Client: A tryptophan in a loop is the most distinctive residue of this site on pig ribonuclease K3. My binder is a nanobody, numbered sequentially rather than by an antibody scheme.

The target is: IPKNLTRAQWFTIQHIQPSPLQCNKAMNSVNNYTWHCKPQNTFLHDSFQDVATACNLPNITCKNGQNNCHQSAKPVSLTQCSFTGGNYPNCRYKDAAQYKFFIVACDPPQKGDPPYPFVPVHLDKII

The starting nanobody is: DVQLVESGGGLVQAGGSLRLSCAASGFTFSIGMDYWGRQAPGKGREWVSGIRWDDDDTAYASSVKGRFTISRDNAKNTLYLQMNNLKPEDTALYYCARLVFSFVGSSQYWGQGTQVTVSS

Here is the predicted structure of the unmutated complex.
């Protein structure tokens, strides 16, 4: 996580892309923050506000065993970007558009986050 | 109105130096980064150098590393690119860009560009 970002801000940069874009372009926002080519990344084609509504749904267990995960109420349009070659800043990706449920971990907001009871901080998986 | 305006381009001999400026206006401060790109005639846009707002960390394309230095003056809301030891292959339209993040999405803004021409 970049040094001065909240977990929700970093989640937003990595995973929120309301309009579909090609991975080679969309990954610039993520990779330019870390100065390297991320191997795989999923963009949810919803607003942060809509994704955050999942945090109000019943708790389920995350991959790491914590109990702060929540599945989306409906499937959403999303794009998985998978690294295929190149060196930063010229990272190349394969696009995989899908329509699936997402599972996010949610925590209370940090300073600078929207004043929701909980905000998404990690994309746990898609199903 | 959000605006990015580049200046400082021109004609320079190989081995020379130029300093480009990018004045930004109309932005509400948030999280993001600034970067320089360039476009040579008949070619696509090439990323040159970037700087993050939150910690001023920088990165450079391999073709310019050691010769170019990106910097920012927050008081003047101005991004700079110091270009030293210029080569003919550095000839391009140089543009600044700003990537702004918010919880409603991300936005990218570009300037019109300033021409740099390096003669032998």
């Amino acid at each position: 996580i970049p040094k001065n970002l909240t977990r929700a801000q970093w989640f937003t940069i990595q995973h929120i892309q309301p309009s579909p874009l090609q991975c080679n372009k969309a990954m610039n926002s993520v990779n330019n923050y870390t100065w390297h080519c991320k191997p795989q990344n999923t963009f949810l084609h919803d607003s942060f506000q809509d994704v955050a509504t999942a945090c109000n749904l019943p708790n389920i267990t995350c991959k790491n065993g914590q109990n702060n995960c929540h599945q989306s109420a409906k499937p959403v349009s999303l794009t998985q970007c998978s690294f295929t070659g190149g060196n930063y800043p010229n990272c190349r990706y394969k696009d995989a558009a899908q329509y699936k449920f997402f599972i996010v971990a949610c925590d209370p907001p940090q300073k600078g986050d929207p004043p929701y009871p909980f905000v998404p901080v990690h994309l746990d998986k898609i199903i | 109105d959000v605006q990015l305006v580049e200046s400082g381009g021109g004609l320079v001999q190989a081995g020379g130096s130029l300093r480009l400026s990018c004045a930004a206006s109309g932005f509400t401060f948030s999280i993001g980064m600034d970067y320089w790109g360039r476009q040579a005639p008949g070619k696509g846009r090439e990323w040159v150098s970037g700087i993050r707002w939150d910690d001023d960390d920088t990165a450079y394309a391999s073709s310019v590393k050691g010769r170019f230095t990106i910097s920012r003056d927050n008081a003047k809301n101005t991004l700079y690119l110091q270009m030293n030891n210029l080569k003919p292959e550095d000839t391009a339209l140089y543009y600044c860009a700003r990537l702004v993040f918010s919880f409603v999405g991300s936005s990218q803004y570009w300037g019109q560009g300033t021409q740099v021409t390096v003669s032998s």

Consultant: Every structure and change in binding I describe comes from a computer's assessment of predicted interfaces, not from measurement. Each mutant is compared with the template, meaning the best design so far.

Client: What does Met33Ala do in the binder's CDR1?

Consultant: The starting design has no reliable docking position, so Met33 has no assignable contacts. The mutant does just as poorly in silico and remains unplaced.

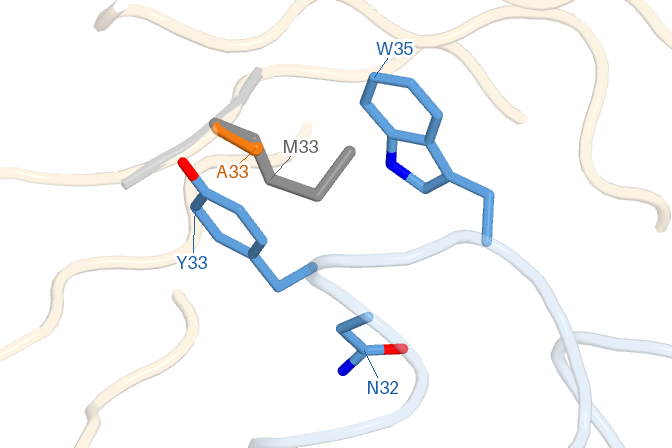
Met33Ala near target Asn32, Tyr33 and Trp35, with the old binder overlaid on the new pose, the old side chain gray, the new one orange and target residues blue. Only one of the repeated predictions is pictured each time, with dashes for its possible hydrogen bonds; a bond that most other predictions lack is treated as absent in the text.

Client: And Phe103Leu, in CDR3?

Consultant: Phe103's partners are likewise unknown. Predicted binding stays equally poor, and the smaller hydrophobic side chain leaves the pose unresolved.

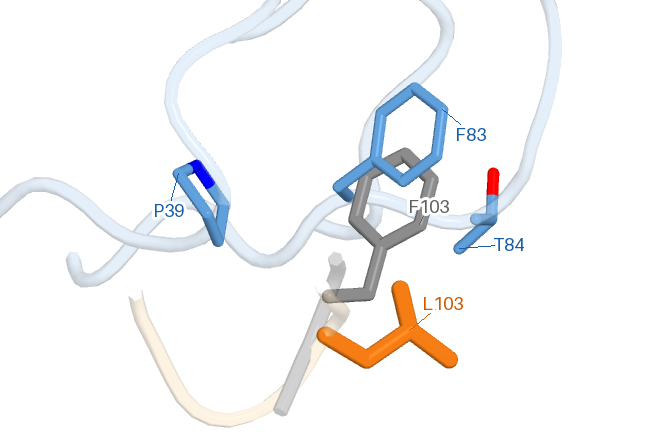
Phe103Leu near target Pro39, Phe83 and Thr84, with the old binder overlaid on the new pose.

Client: What about removing a CDR2 charge with Asp57Val?

Consultant: No gain in affinity is expected. Neither version docks convincingly enough to interpret.

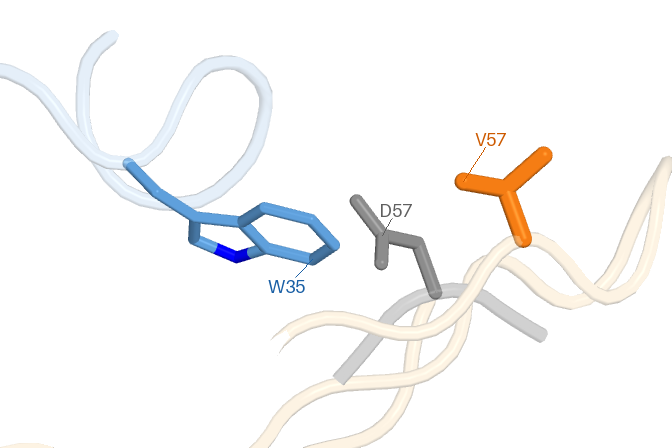
Asp57Val beside target Trp35.

Client: How does Phe103Ile fare?

Consultant: It performs as poorly as the template in silico. Replacing the ring with a branched chain establishes no clear binding mode.

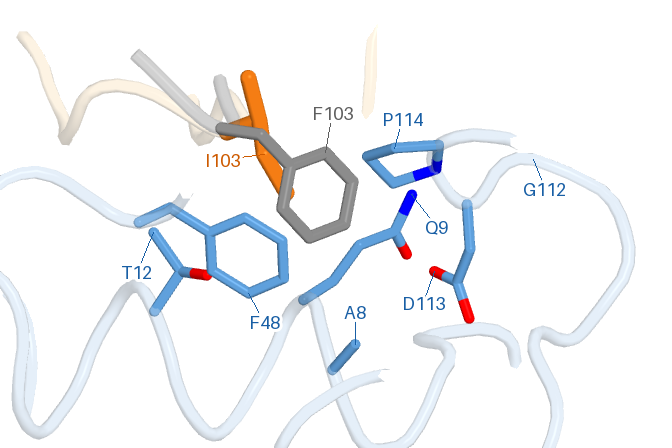
Phe103Ile with target residues including Gln9, Phe48 and Pro114.

Client: Suppose CDR2 gains a ring, with Asp57Phe?

Consultant: Modelled binding is no better, and the nanobody's placement stays uncertain.

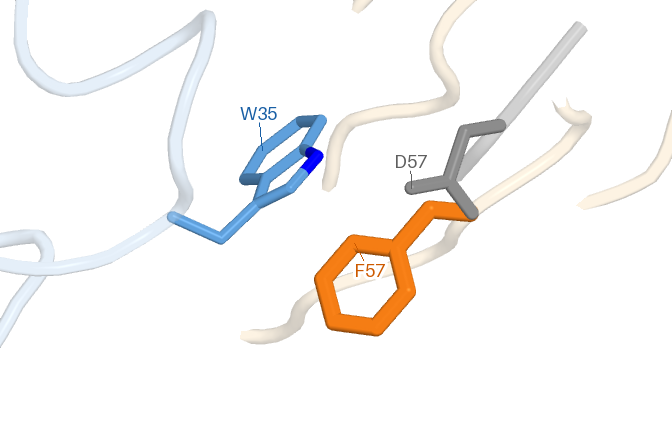
Asp57Phe beside target Trp35.

Client: Gly50Thr adds a side chain to CDR2. What follows?

Consultant: The prediction is just as poor, with no dependable pose in which to judge the threonine.

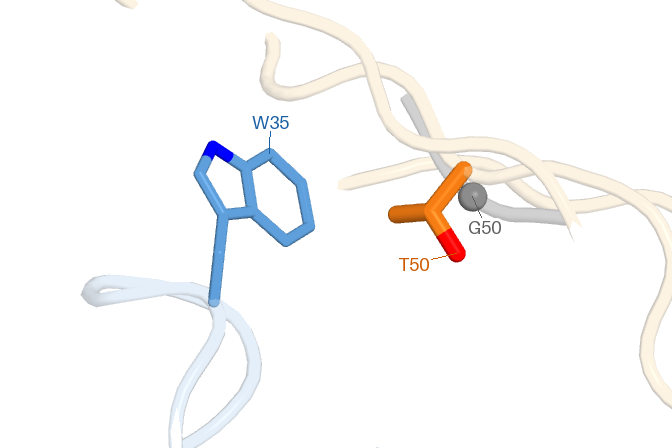
Gly50Thr near target Trp35.

Client: And Met33His?

Consultant: Expected affinity remains equally low. A polar ring here does not settle the docking.

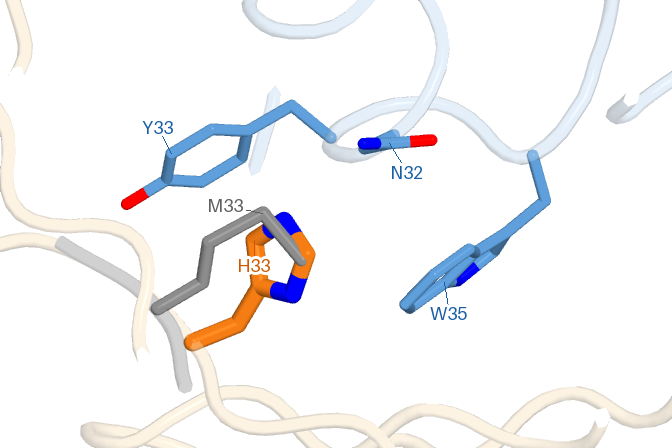
Met33His near target Asn32, Tyr33 and Trp35.

Client: What of Phe103Tyr, which adds a hydroxyl?

Consultant: It roughly matches the template in silico, still without a trustworthy interface.

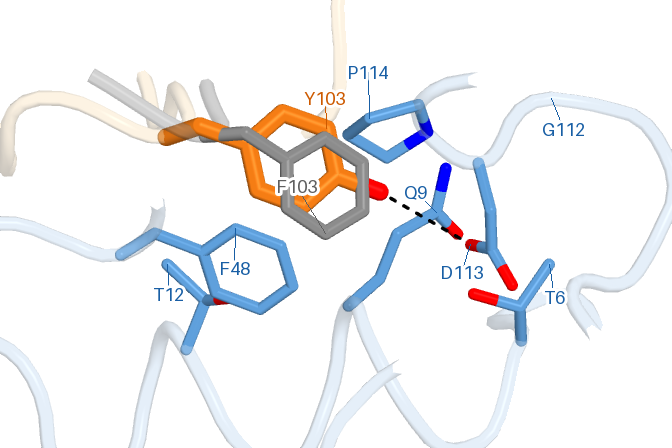
Phe103Tyr with target residues including Thr12, Phe48 and Asp113.

Client: Arg52Leu takes a positive charge from CDR2. Does that matter?

Consultant: Predicted binding is as poor as before and the pose is undetermined, so the starting design remains the template.

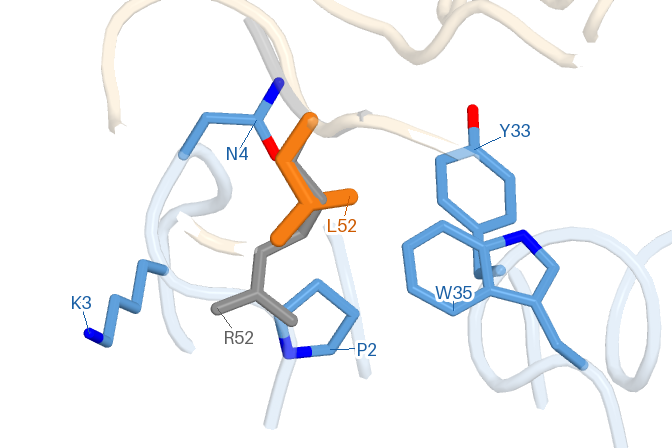
Arg52Leu near target Asn4, Tyr33 and Trp35, with the old binder overlaid on the new pose.

Client: How about Met33Val?

Consultant: This mutant is predicted to bind more tightly and becomes the template. A credible pose emerges, with binder Val33 against target Tyr33 and Trp35, the loop tryptophan. Valine may offer a compact, rigid hydrophobic surface where alanine is too small, methionine too flexible and histidine too bulky or polar.

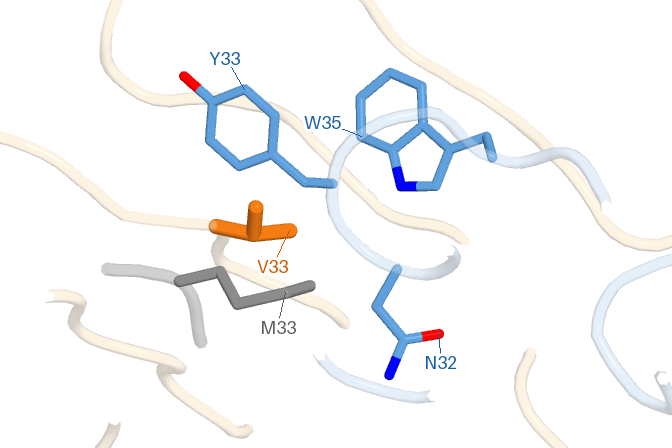
Met33Val near target Asn32, Tyr33 and Trp35.

Client: What happens with Ser106Tyr in CDR3?

Consultant: The serine hydrogen-bonds to target Ser29. Replacing it leaves expected affinity about level, and the template stands. Tyrosine rests against Ser29 instead, while binder Ile31, Asp54 and Asp55 gain contact with target Ile13, Tyr33 and Lys3, respectively. The added packing may merely offset the lost bond.

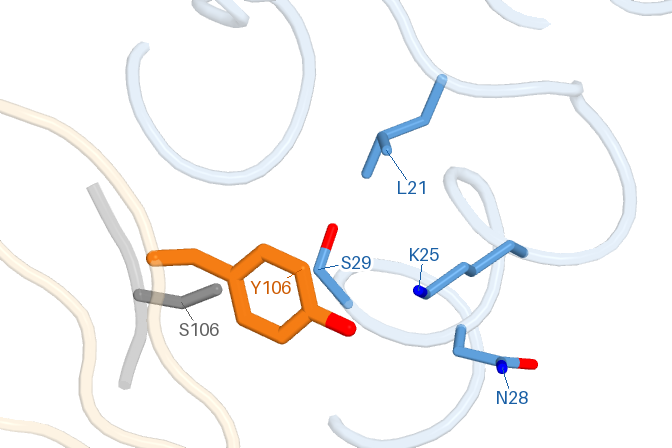
Ser106Tyr near target Leu21, Lys25, Asn28 and Ser29.

Client: And Trp53Leu in CDR2?

Consultant: Binder Trp53 has no lasting contact with the target. The mutant outperforms the template in silico, so the substitution is carried forward. Leucine has no steady partner either, and binder Asp57 loses its packing against target Trp35. The contacts don't explain this gain.

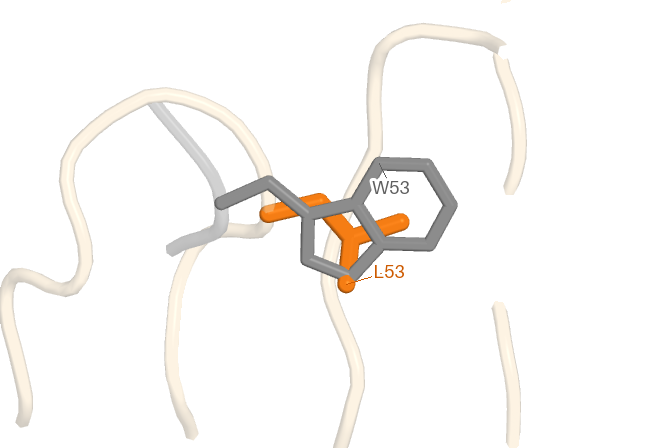
Trp53Leu, with no target residue close enough to draw.

Client: What about its neighbor, with Asp54Ser?

Consultant: Asp54 lies against target Asn4, makes a backbone hydrogen bond to it, and also hydrogen-bonds to target Tyr33. Predicted binding hardly changes, so aspartate stays. Serine preserves those interactions and adds a bond to the backbone of target Lys3. Binder Asp55 also meets Lys3, while binder Arg52 trades target Trp35 for Pro2. A small hydrogen-bonding side chain seems sufficient at 54, charged or not.

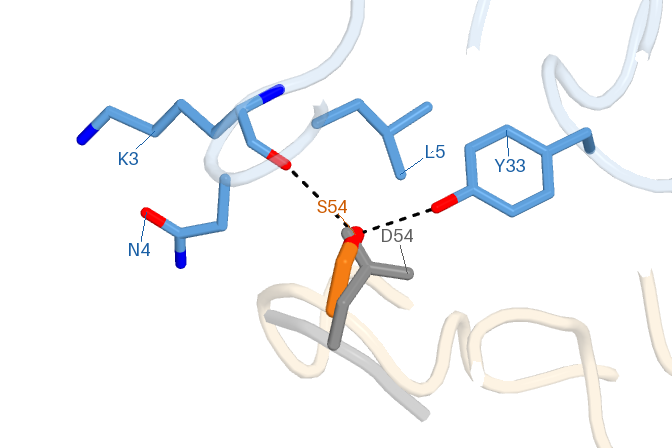
Asp54Ser near target Lys3, Asn4, Leu5 and Tyr33.

Client: And Asp55Ile, in the same loop?

Consultant: Asp55 only grazes target Lys3 and Asn4. The substitution is expected to reduce affinity and is dropped. Isoleucine packs against both, and binder Tyr35 and Arg45 gain hydrogen bonds to target Asn32 and Asn90. However, binder Ile31 loses target Leu5 and Gln9, and binder Trp47 loses target Pro89. A greasy group at this polar edge may shift the nanobody at the expense of more useful packing.

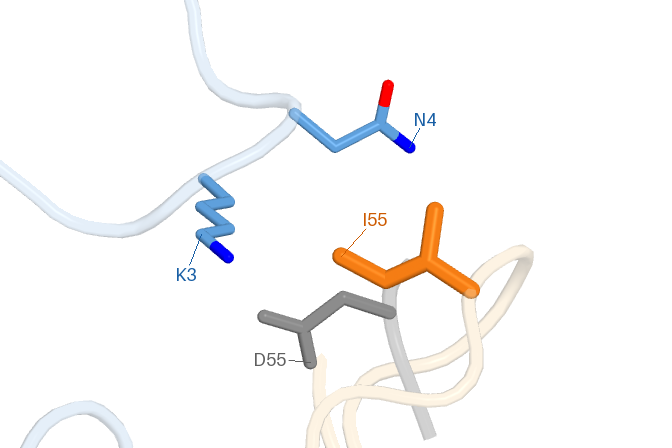
Asp55Ile beside target Lys3 and Asn4.

Client: What does Gly50Val do?

Consultant: The glycine scarcely reaches target Trp35. Tighter binding is predicted, making this mutant the template. Val50 contacts target Trp35 and Pro89, plausibly filling a hydrophobic gap between their rings. Binder Tyr35 gains a hydrogen bond to target Asn32, and binder Val33 moves from target Tyr33 and Trp35 to Asn32. Binder Trp47 gains a backbone bond to target Asn90 but leaves target Tyr88. The similarly shaped threonine may have been too polar, but it came in a design with no settled pose, so the comparison is uneven.

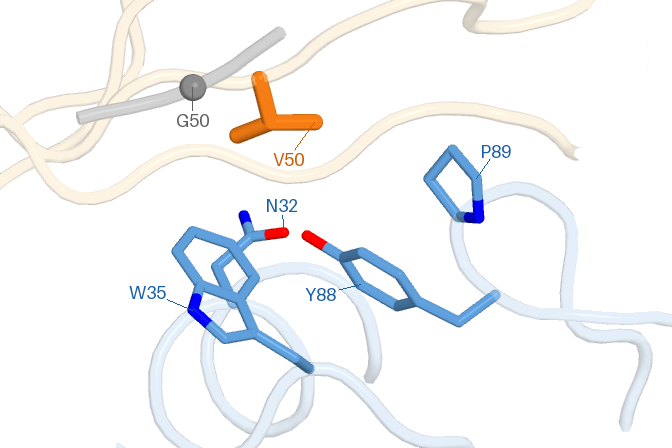
Gly50Val near target Asn32, Trp35, Tyr88 and Pro89.

Client: How does Tyr35His fare in the binder's CDR1?

Consultant: The tyrosine makes that hydrogen bond to target Asn32. The mutant underperforms in silico, so tyrosine is retained. Histidine finds no stable partner, probably because it is too short. Hydrogen bonds also disappear between binder Trp47 and target Asn90, and between binder Asp54 and target Asn4. Binder Arg52 switches its bond from the backbone of target Asn32 to that of Tyr33. New contacts from binder Gly32 and Trp47 to target Tyr33 and Tyr88 apparently fail to compensate.

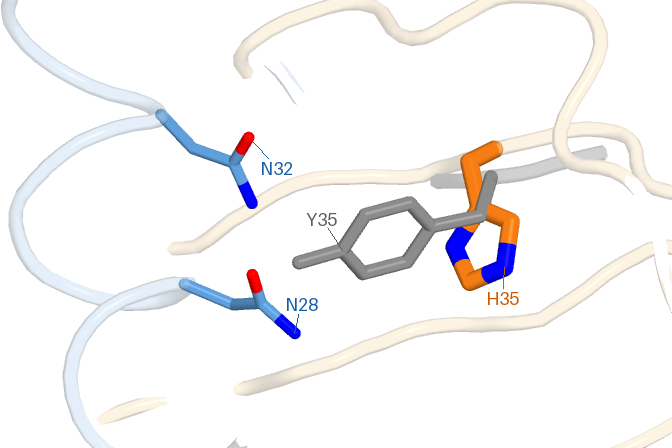
Tyr35His near target Asn28 and Asn32.

Client: And Phe103Gln?

Consultant: In this template, Phe103 nestles among target Ala8, Gln9, Thr12, Phe48, Asp113 and Pro114. The mutant is predicted to bind far more weakly and is set aside. It no longer docks reliably, suggesting that the ring is an anchor which flexible, polar glutamine cannot replace. Leucine, isoleucine and tyrosine appeared here only before there was a pose to lose, so their ties don't show that they could serve.

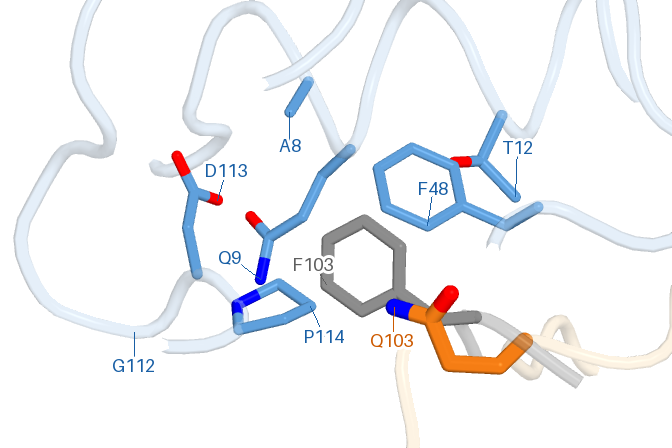
Phe103Gln with target residues including Ala8, Gln9, Thr12, Phe48 and Pro114.

Client: What about Thr58Val in CDR2?

Consultant: Thr58 just brushes target Trp35. Computed affinity is about the same, and the template is unchanged. Valine is equally peripheral, so the hydroxyl probably matters little. Elsewhere, binder Asp54 exchanges a hydrogen bond to target Asn4 for one to target Tyr33.

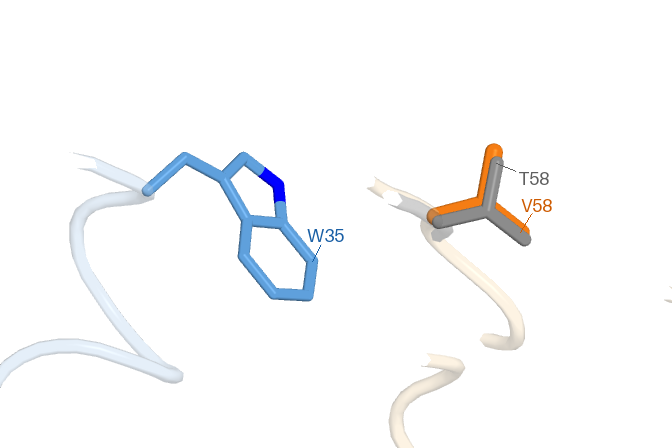
Thr58Val near target Trp35.

Client: Which design comes out best overall?

Consultant: The one carrying Met33Val, Trp53Leu and Gly50Val. It is predicted to bind far more tightly than the start, although confidence in its interface is only moderate.

Its sequence is: DVQLVESGGGLVQAGGSLRLSCAASGFTFSIGVDYWGRQAPGKGREWVSVIRLDDDDTAYASSVKGRFTISRDNAKNTLYLQMNNLKPEDTALYYCARLVFSFVGSSQYWGQGTQVTVSS

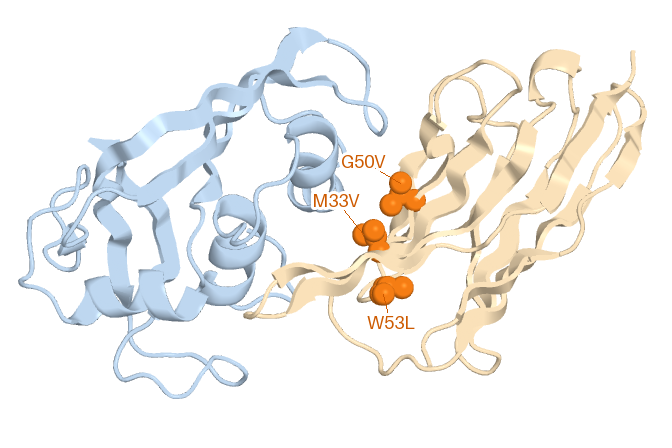
The final complex, with the target pale blue, the binder pale orange and side chains that differ from the start as orange spheres.

Client: So what does this target want from a binder?

Consultant: The predictions favor hydrophobic packing in two areas. In one, binder Phe103 sits between the target's helices and its Asp113 and Pro114, supported by binder Phe101 on target Ile13 and binder Leu99 on target Ser29. In the other, binder Val50, Arg52, Asp57 and Ala59 surround target Trp35, while the binder's framework residues Trp47 and Ala61 cover target Pro89. Polar contacts complete the interface, with binder Tyr35 and Arg52 hydrogen-bonding to target Asn32, and binder Asp54 to target Asn4.

On the binder, the models prefer compact valines at 33 and 50, tyrosine's reach at 35, phenylalanine at 103, and leucine over tryptophan at 53, for unclear reasons. Aspartate or serine suits 54, and the substitutions at 58 and 106 make little difference. The predictions argue against glutamine at the 103 anchor, the shorter histidine at 35, and isoleucine at 55, where extra local contact comes with lost packing elsewhere.